# Swapping side chains on a minibinder for a carboxymuconolactone decarboxylase-like protein

Our target is a carboxymuconolactone decarboxylase-like domain-containing protein. The site is mostly helical, with a little loop, and it mixes aromatic and aliphatic side chains with charged ones.

Here is the target: MTSVNLGEQHPSVYQNLMMLDAGVKAALETAGVDPLLVELVKIRVSQLNGCAFCLRLHTRAALAKGESADRLAVVAAWWESQYFSDKERAALALAEQVTALAVPDRRAWDDGSLTDVQVSAIGWLATVMNAWNRVAITSHYPVAP

And here is our starting minibinder, 63 residues long: DILEKLEELAKETDADSMQGEMIKEPIEEAEKIKNGDEEKKKEFLEALKKHPWWKIKELVDSL

Computed backbone of the complex, before any changes:
Amino acid sequence: MTSVNLGEQHPSVYQNLMMLDAGVKAALETAGVDPLLVELVKIRVSQLNGCAFCLRLHTRAALAKGESADRLAVVAAWWESQYFSDKERAALALAEQVTALAVPDRRAWDDGSLTDVQVSAIGWLATVMNAWNRVAITSHYPVAP
Amino acid sequence: DILEKLEELAKETDADSMQGEMIKEPIEEAEKIKNGDEEKKKEFLEALKKHPWWKIKELVDSL
């Protein structure tokens, strides 16, 4: 199957997305967002969008940073588990809202667990991760064993 | 040497970025085959030409 790679066809556009991603990473660091939580958000967004490439990539990154297989196994149903702190639950709820663009009256993330700057940084993280998912899916990135 | 070029690209790339994560497997594979036969090296280089990140293809082309 022939596929078009978006980054190969438009490298400068890809580079601009990398620069946006770098800016978001800096915002997360300044806001004090835990790097493991960053990976959880990336994984959850990738689950919702069905991006196998990004799922595998960020699952491996999370495990390398010390995340547990049990927590990763249940993050797709995080609301049914006691594995996630109030901050983690708020961040995951926010990521789902950004991804699904759900009706605003379902704002489980707005419980005070996150500061305004953390809400903004995590919102941007979810936004950029959605973009990466679409680049990978549209470009048909291989996910071979 | 492809391993050296991959390691240089990794140094220029944020290890926590998607691109930094994408380089790790190529480096691990390059280390596994650095003392292998030439057929395995050729197969590895052909696979890198198809890597989703176009910069890695450029490294192979620069050999």

The complexes are modeled and the binding outcomes are predicted from them, so nothing here is measured. Each design is made from the best one so far, which I call the working design, and is compared with it.

Design 1. We begin with P52A+K57L. The binder's loop residue P52 rests against target F53 and Y141 and makes a backbone hydrogen bond to N5, while its K57, in helix 4, grazes target E8. Applied to the starting design, the pair is predicted to disfavor binding. Alanine keeps the proline's contacts, and leucine finds no lasting partner. The cost may be a looser loop, a lost positive charge near E8, or both.

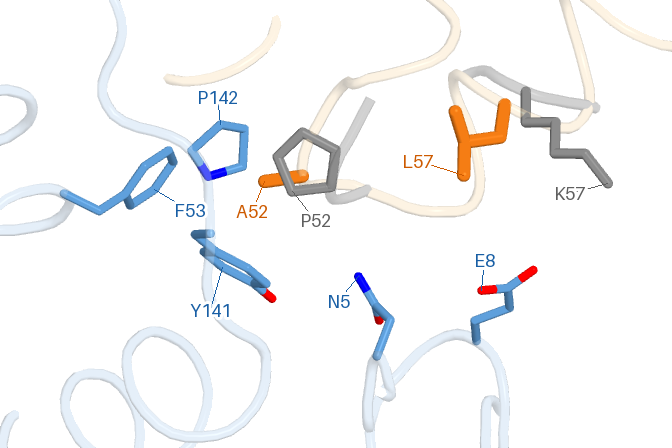
P52A+K57L near target N5, E8, F53, Y141 and P142, with old side chains gray, new ones orange and target residues blue. Here and below, any dashes link polar atoms that lie close in one sampled model; only those that persist from model to model count as bonds in the text.

Design 2. Next comes E21Q+W54F. Binder E21, in helix 2, lies against target L57 and A61, and binder W54, in helix 4, covers target G7, E8 and P11. With these swaps, the prediction goes, the binder may well bind more avidly, so we carry both forward. Glutamine keeps the same neighbors, phenylalanine adds target Y14, and binder P52 now reaches target P142. Removing a charge from a nonpolar patch could help, as could a better-fitting ring.

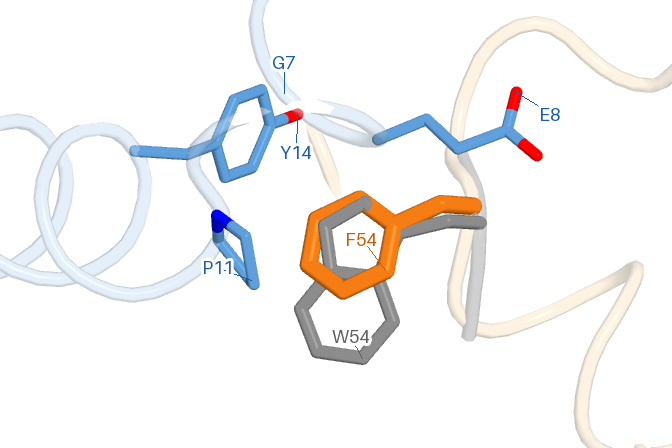
W54F with target G7, E8, P11 and Y14.

Design 3. Now take M22E+E25I, both in helix 2. Binder M22 nestles against target F53 and L57, and binder E25 just brushes target R60. The prediction flags a possible large affinity loss. The model cannot place the binder reliably, so we have no new contacts to read. My suspicion falls on a carboxylate forced against hydrophobic side chains, though E25I may contribute.

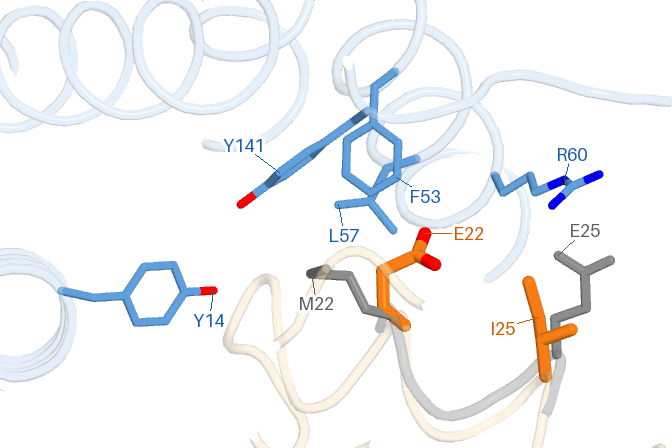
M22E+E25I with target Y14, F53, L57, R60 and Y141.

Design 4. Consider Q19M+F54Y. Binder Q19, in helix 2, hydrogen-bonds to target Y14 and lies against target Y14, M18 and W132. Binder F54 covers target G7, E8, P11 and Y14. Applied to the working design, this pair is computed to disfavor binding strongly. No trustworthy complex emerges. Methionine cannot replace glutamine's hydrogen bond, and tyrosine brings a hydroxyl to accommodate, but this design alone cannot separate the two.

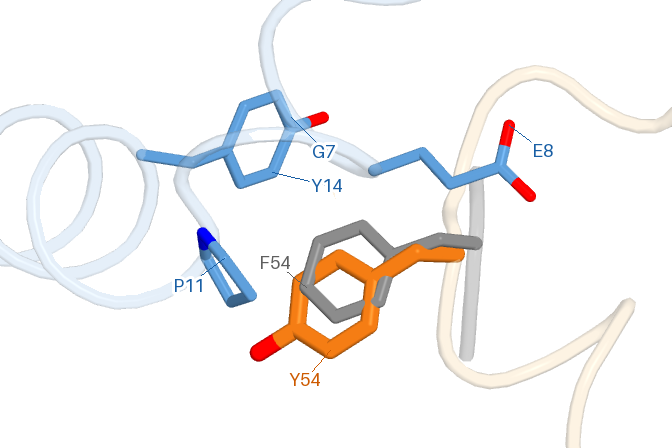
F54Y with target G7, E8, P11 and Y14.

Design 5. Here we have P52K+F54W. The binder's proline touches target N5, F53, Y141 and P142, and its phenylalanine sits on the patch around target P11. With these swaps, the binder may well bind far less avidly, according to the model, which finds no convincing placement. Tryptophan at 54 was compatible with the starting complex, so I suspect the lysine, a flexible, charged chain replacing a rigid, nonpolar ring.

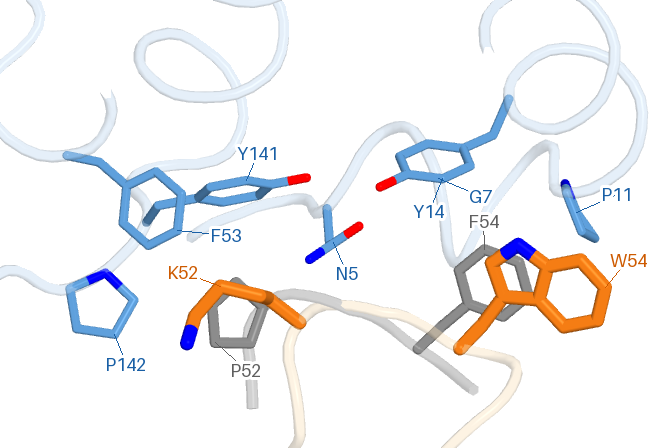
P52K+F54W with target N5, P11, Y14, F53, Y141 and P142.

Design 6. We turn to D16E+K57Y. The binder's loop residue D16 forms salt bridges with target K25 and K65, and in the working design its K57 forms one with target E8. The computed flag is a possible affinity loss. Glutamate still touches K25 but bridges to neither lysine, and tyrosine only skims E8. Lost charge pairing is the likely reason, at either position. Notice that keeping the charge at 16 does not keep its bridges.

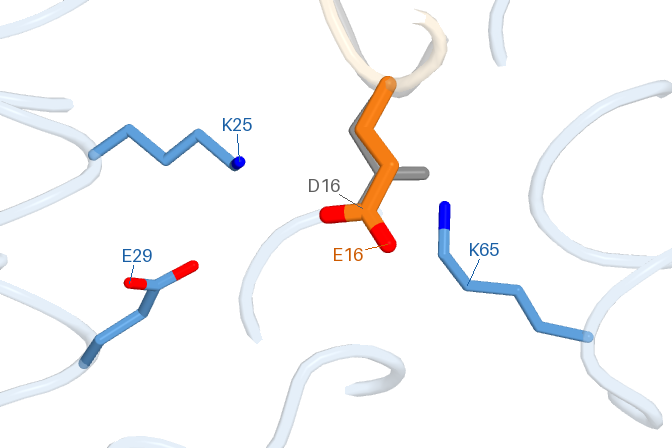
D16E with target K25, E29 and K65.

Design 7. Now a single swap, Q21Y, where the binder's glutamine lies across target L57 and A61. Applied to the working design, it is predicted to favor binding, and we keep it. Tyrosine has the same partners, while binder M18 and M22 both lose touch with target L57. Presumably a broad ring covers this nonpolar surface better than an amide does, enough to outweigh those losses.

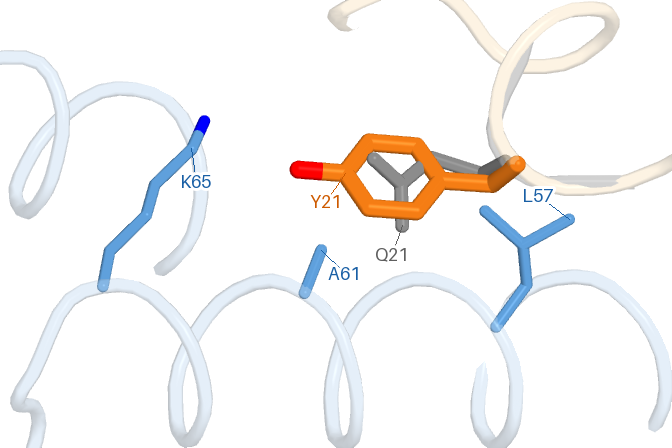
Q21Y with target L57, A61 and K65.

Design 8. Staying in helix 2, we try M18V. This binder methionine leans on target W132. With valine, the model suggests, the binder may well hold the target less avidly. The new side chain loses W132 and makes only glancing contact with target L57 and H58. It is probably too short, and its branched shape is also less at home in a helix.

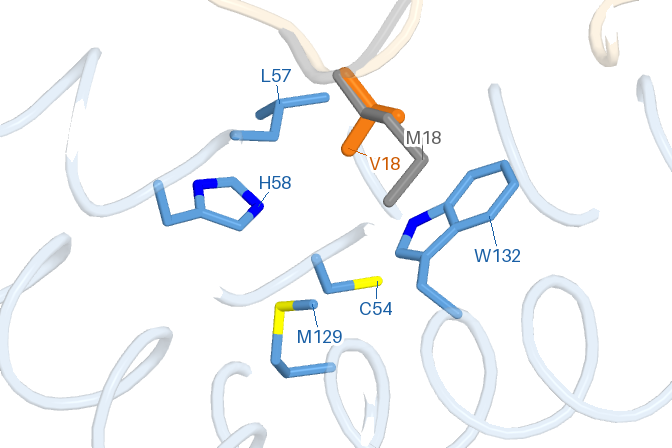
Binder M18V with target C54, L57, H58, M129 and W132.

Design 9. What about M22A+F54H? Binder M22 presses on target F53, and binder F54 spans target G7, E8, P11 and Y14. The prediction flags a possible drop in affinity. Alanine gives up F53 and scarcely reaches target L57, while histidine keeps the ring's partners. Elsewhere, binder M18 regains L57, and binder Q19 stops packing against Y14. Both swaps reduce hydrophobic surface, which may explain the result.

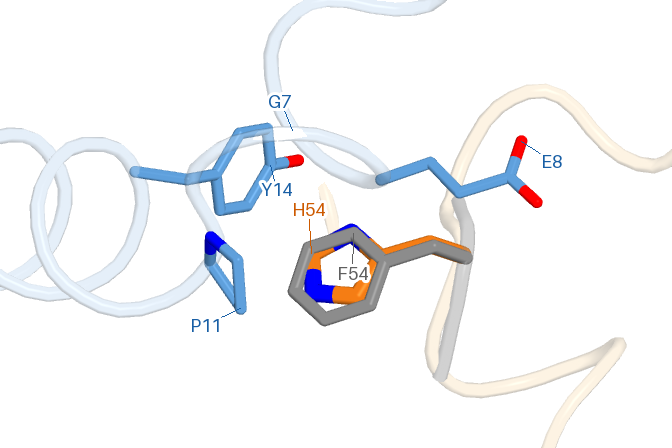
F54H with target G7, E8, P11 and Y14.

Design 10. Next is S17Q+Y21W. The binder's loop residue S17 lightly touches target D21, and its Y21 covers target L57 and A61. Applied to the working design, the pair is expected to disfavor binding. Yet glutamine hydrogen-bonds to target D21 and the backbone of target M18, and meets A22. Tryptophan adds target A64, and binder M18 picks up L57. However, binder D16 loses its salt bridge to target K25, so perhaps the added contacts displace a more valuable one.

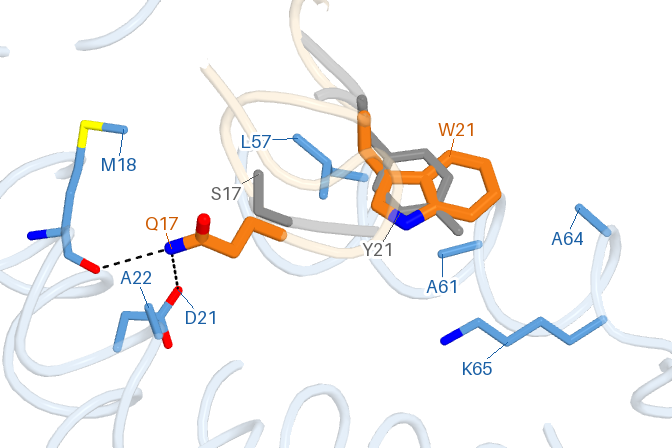
S17Q+Y21W with target M18, D21, A22, L57, A61 and A64.

Design 11. Now D16Q. The binder's aspartate pairs with target K25 and K65 and makes a backbone hydrogen bond with K25, but it also sits near the like-charged target E39. The model flags a possible large loss of affinity. Glutamine manages only a hydrogen bond to K65. I infer that the salt bridges outweigh any repulsion from E39. Together with design 6, this suggests that both charge and length matter here.

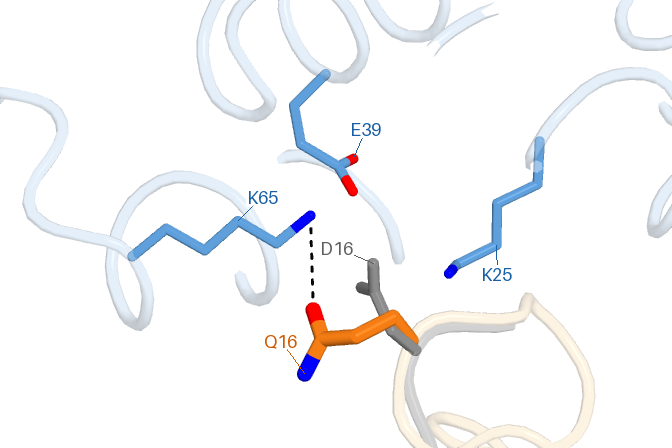
D16Q with target K25, E39 and K65.

Design 12. We move to D14E+W53F, both in binder loops. D14 forms a salt bridge with target K25, and W53 rests on target Y14. With this pair, the binder may well bind more avidly by the model's reckoning, and both swaps join the working design. Glutamate touches K25 without the bridge, phenylalanine keeps Y14, and binder M18 regains target L57. The smaller ring may let the interface settle, but the contacts do not clearly explain the gain.

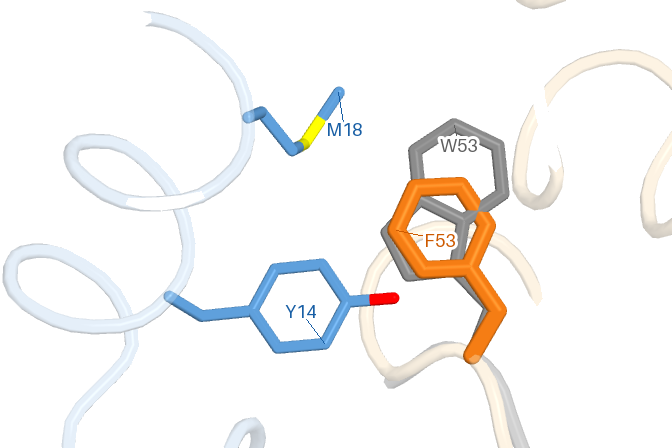
W53F with target Y14 and M18.

Design 13. Take E14D+P52E. Binder E14 lies against target K25, and binder P52 meets target N5, F53, Y141 and P142. Applied to the working design, these swaps are predicted to disfavor binding heavily. The binder's placement becomes uncertain. Aspartate at 14 was accommodated earlier, so the likelier cause is, again, a charged residue replacing proline against the target's rings.

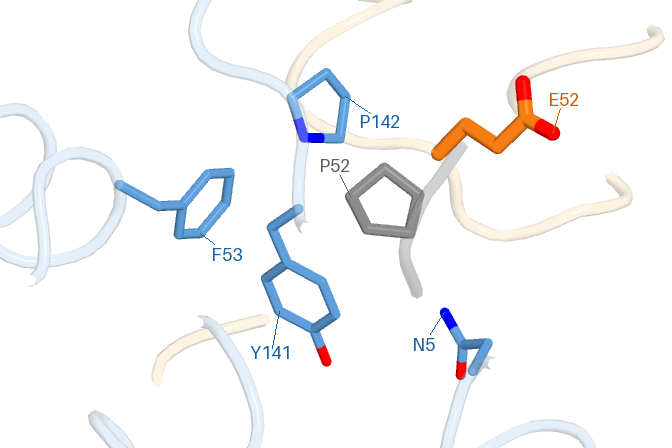
P52E, laid onto the earlier design's pose, with target N5, F53, Y141 and P142.

Design 14. Here is Y21E+F53Y. Binder Y21 covers target L57 and A61, and binder F53 touches target Y14. With these swaps, the modeled binder may well bind less avidly. Glutamate keeps L57 but loses A61, tyrosine stays on Y14, and binder M18 slips off L57. A charge seems a poor match for that nonpolar patch, consistent with designs 2 and 7, although the new hydroxyl at 53 could share the blame.

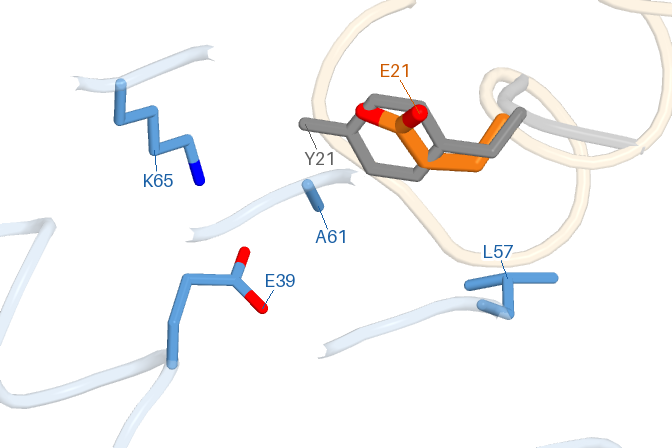
Y21E with target E39, L57, A61 and K65.

Design 15. Now M22F, where the binder's methionine sits against target F53. The computed flag is a possible steep fall in affinity. Phenylalanine keeps F53 and adds target Y141, while binder M18 loses target L57. Those contacts hardly explain so large an effect. Perhaps a rigid ring crowds a space that flexible methionine fills comfortably.

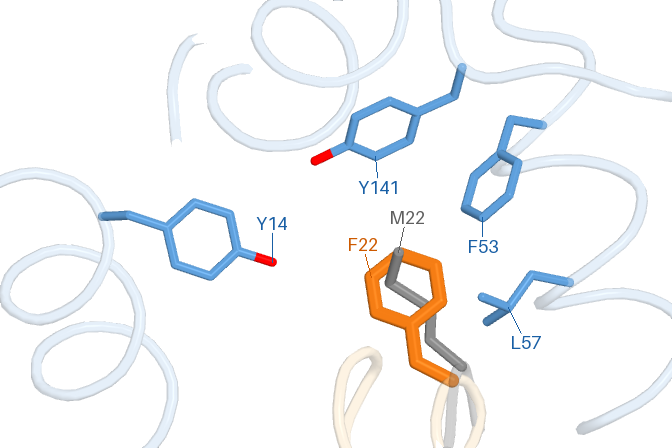
M22F with target Y14, F53, L57 and Y141.

Design 16. We try F54Y by itself, where the binder's phenylalanine covers target G7, E8, P11 and Y14. Applied to the working design, it is predicted to be roughly binding-neutral, so phenylalanine stays. Tyrosine makes the same contacts, and its hydroxyl appears to be tolerated. That points to Q19M as the likelier trouble in design 4, although the surrounding sequence has since changed.

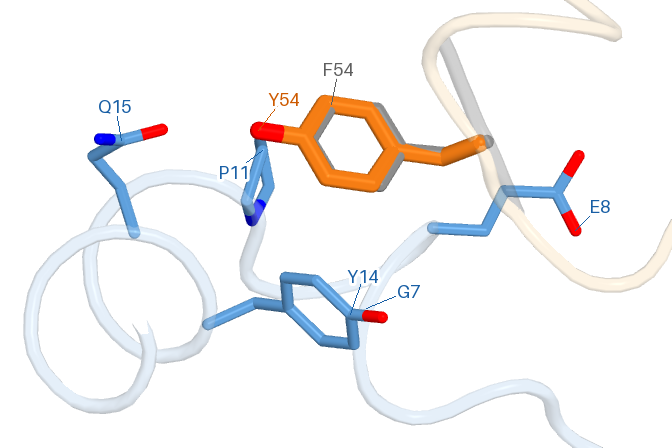
F54Y with target G7, E8, P11, Y14 and Q15.

So the best overall is design 12, which carries D14E+E21Y+W53F+W54F relative to the start and is predicted to bind far better, with a confidently modeled interface.

Here is its sequence: DILEKLEELAKETEADSMQGYMIKEPIEEAEKIKNGDEEKKKEFLEALKKHPFFKIKELVDSL

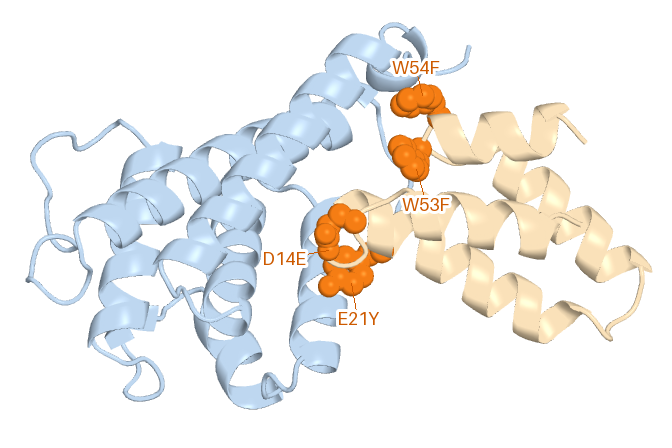
The whole final complex, with the target pale blue, the binder pale orange and the side chains that differ from the start as orange spheres.

What does this target want from a binder? Along helix 2, the predictions favor methionine at 18, reaching target L57 and W132, and methionine at 22, against target F53. They favor tyrosine at 21 over target L57 and A61 and, on less direct evidence, glutamine at 19 to hydrogen-bond with target Y14. In the preceding loop, they favor aspartate at 16, pairing with target K25 and K65, while the salt bridge from 14 seems dispensable.

Farther along the binder, the predictions favor proline at 52 against target F53, Y141 and P142, phenylalanine at 53 on target Y14, and phenylalanine or tyrosine at 54 around target P11, though most of that evidence comes from paired swaps. Binder E25, K55 and K57 add polar links to target R60, Q15 and E8, respectively, but none is tested alone.

The predictions argue against charges at 21, 22 or 52, a short side chain at 18, a ring at 22, and anything that breaks the salt bridges of D16. Above all, they favor fit over bulk, since a larger side chain can touch more of this target and still leave the design with weaker predicted binding.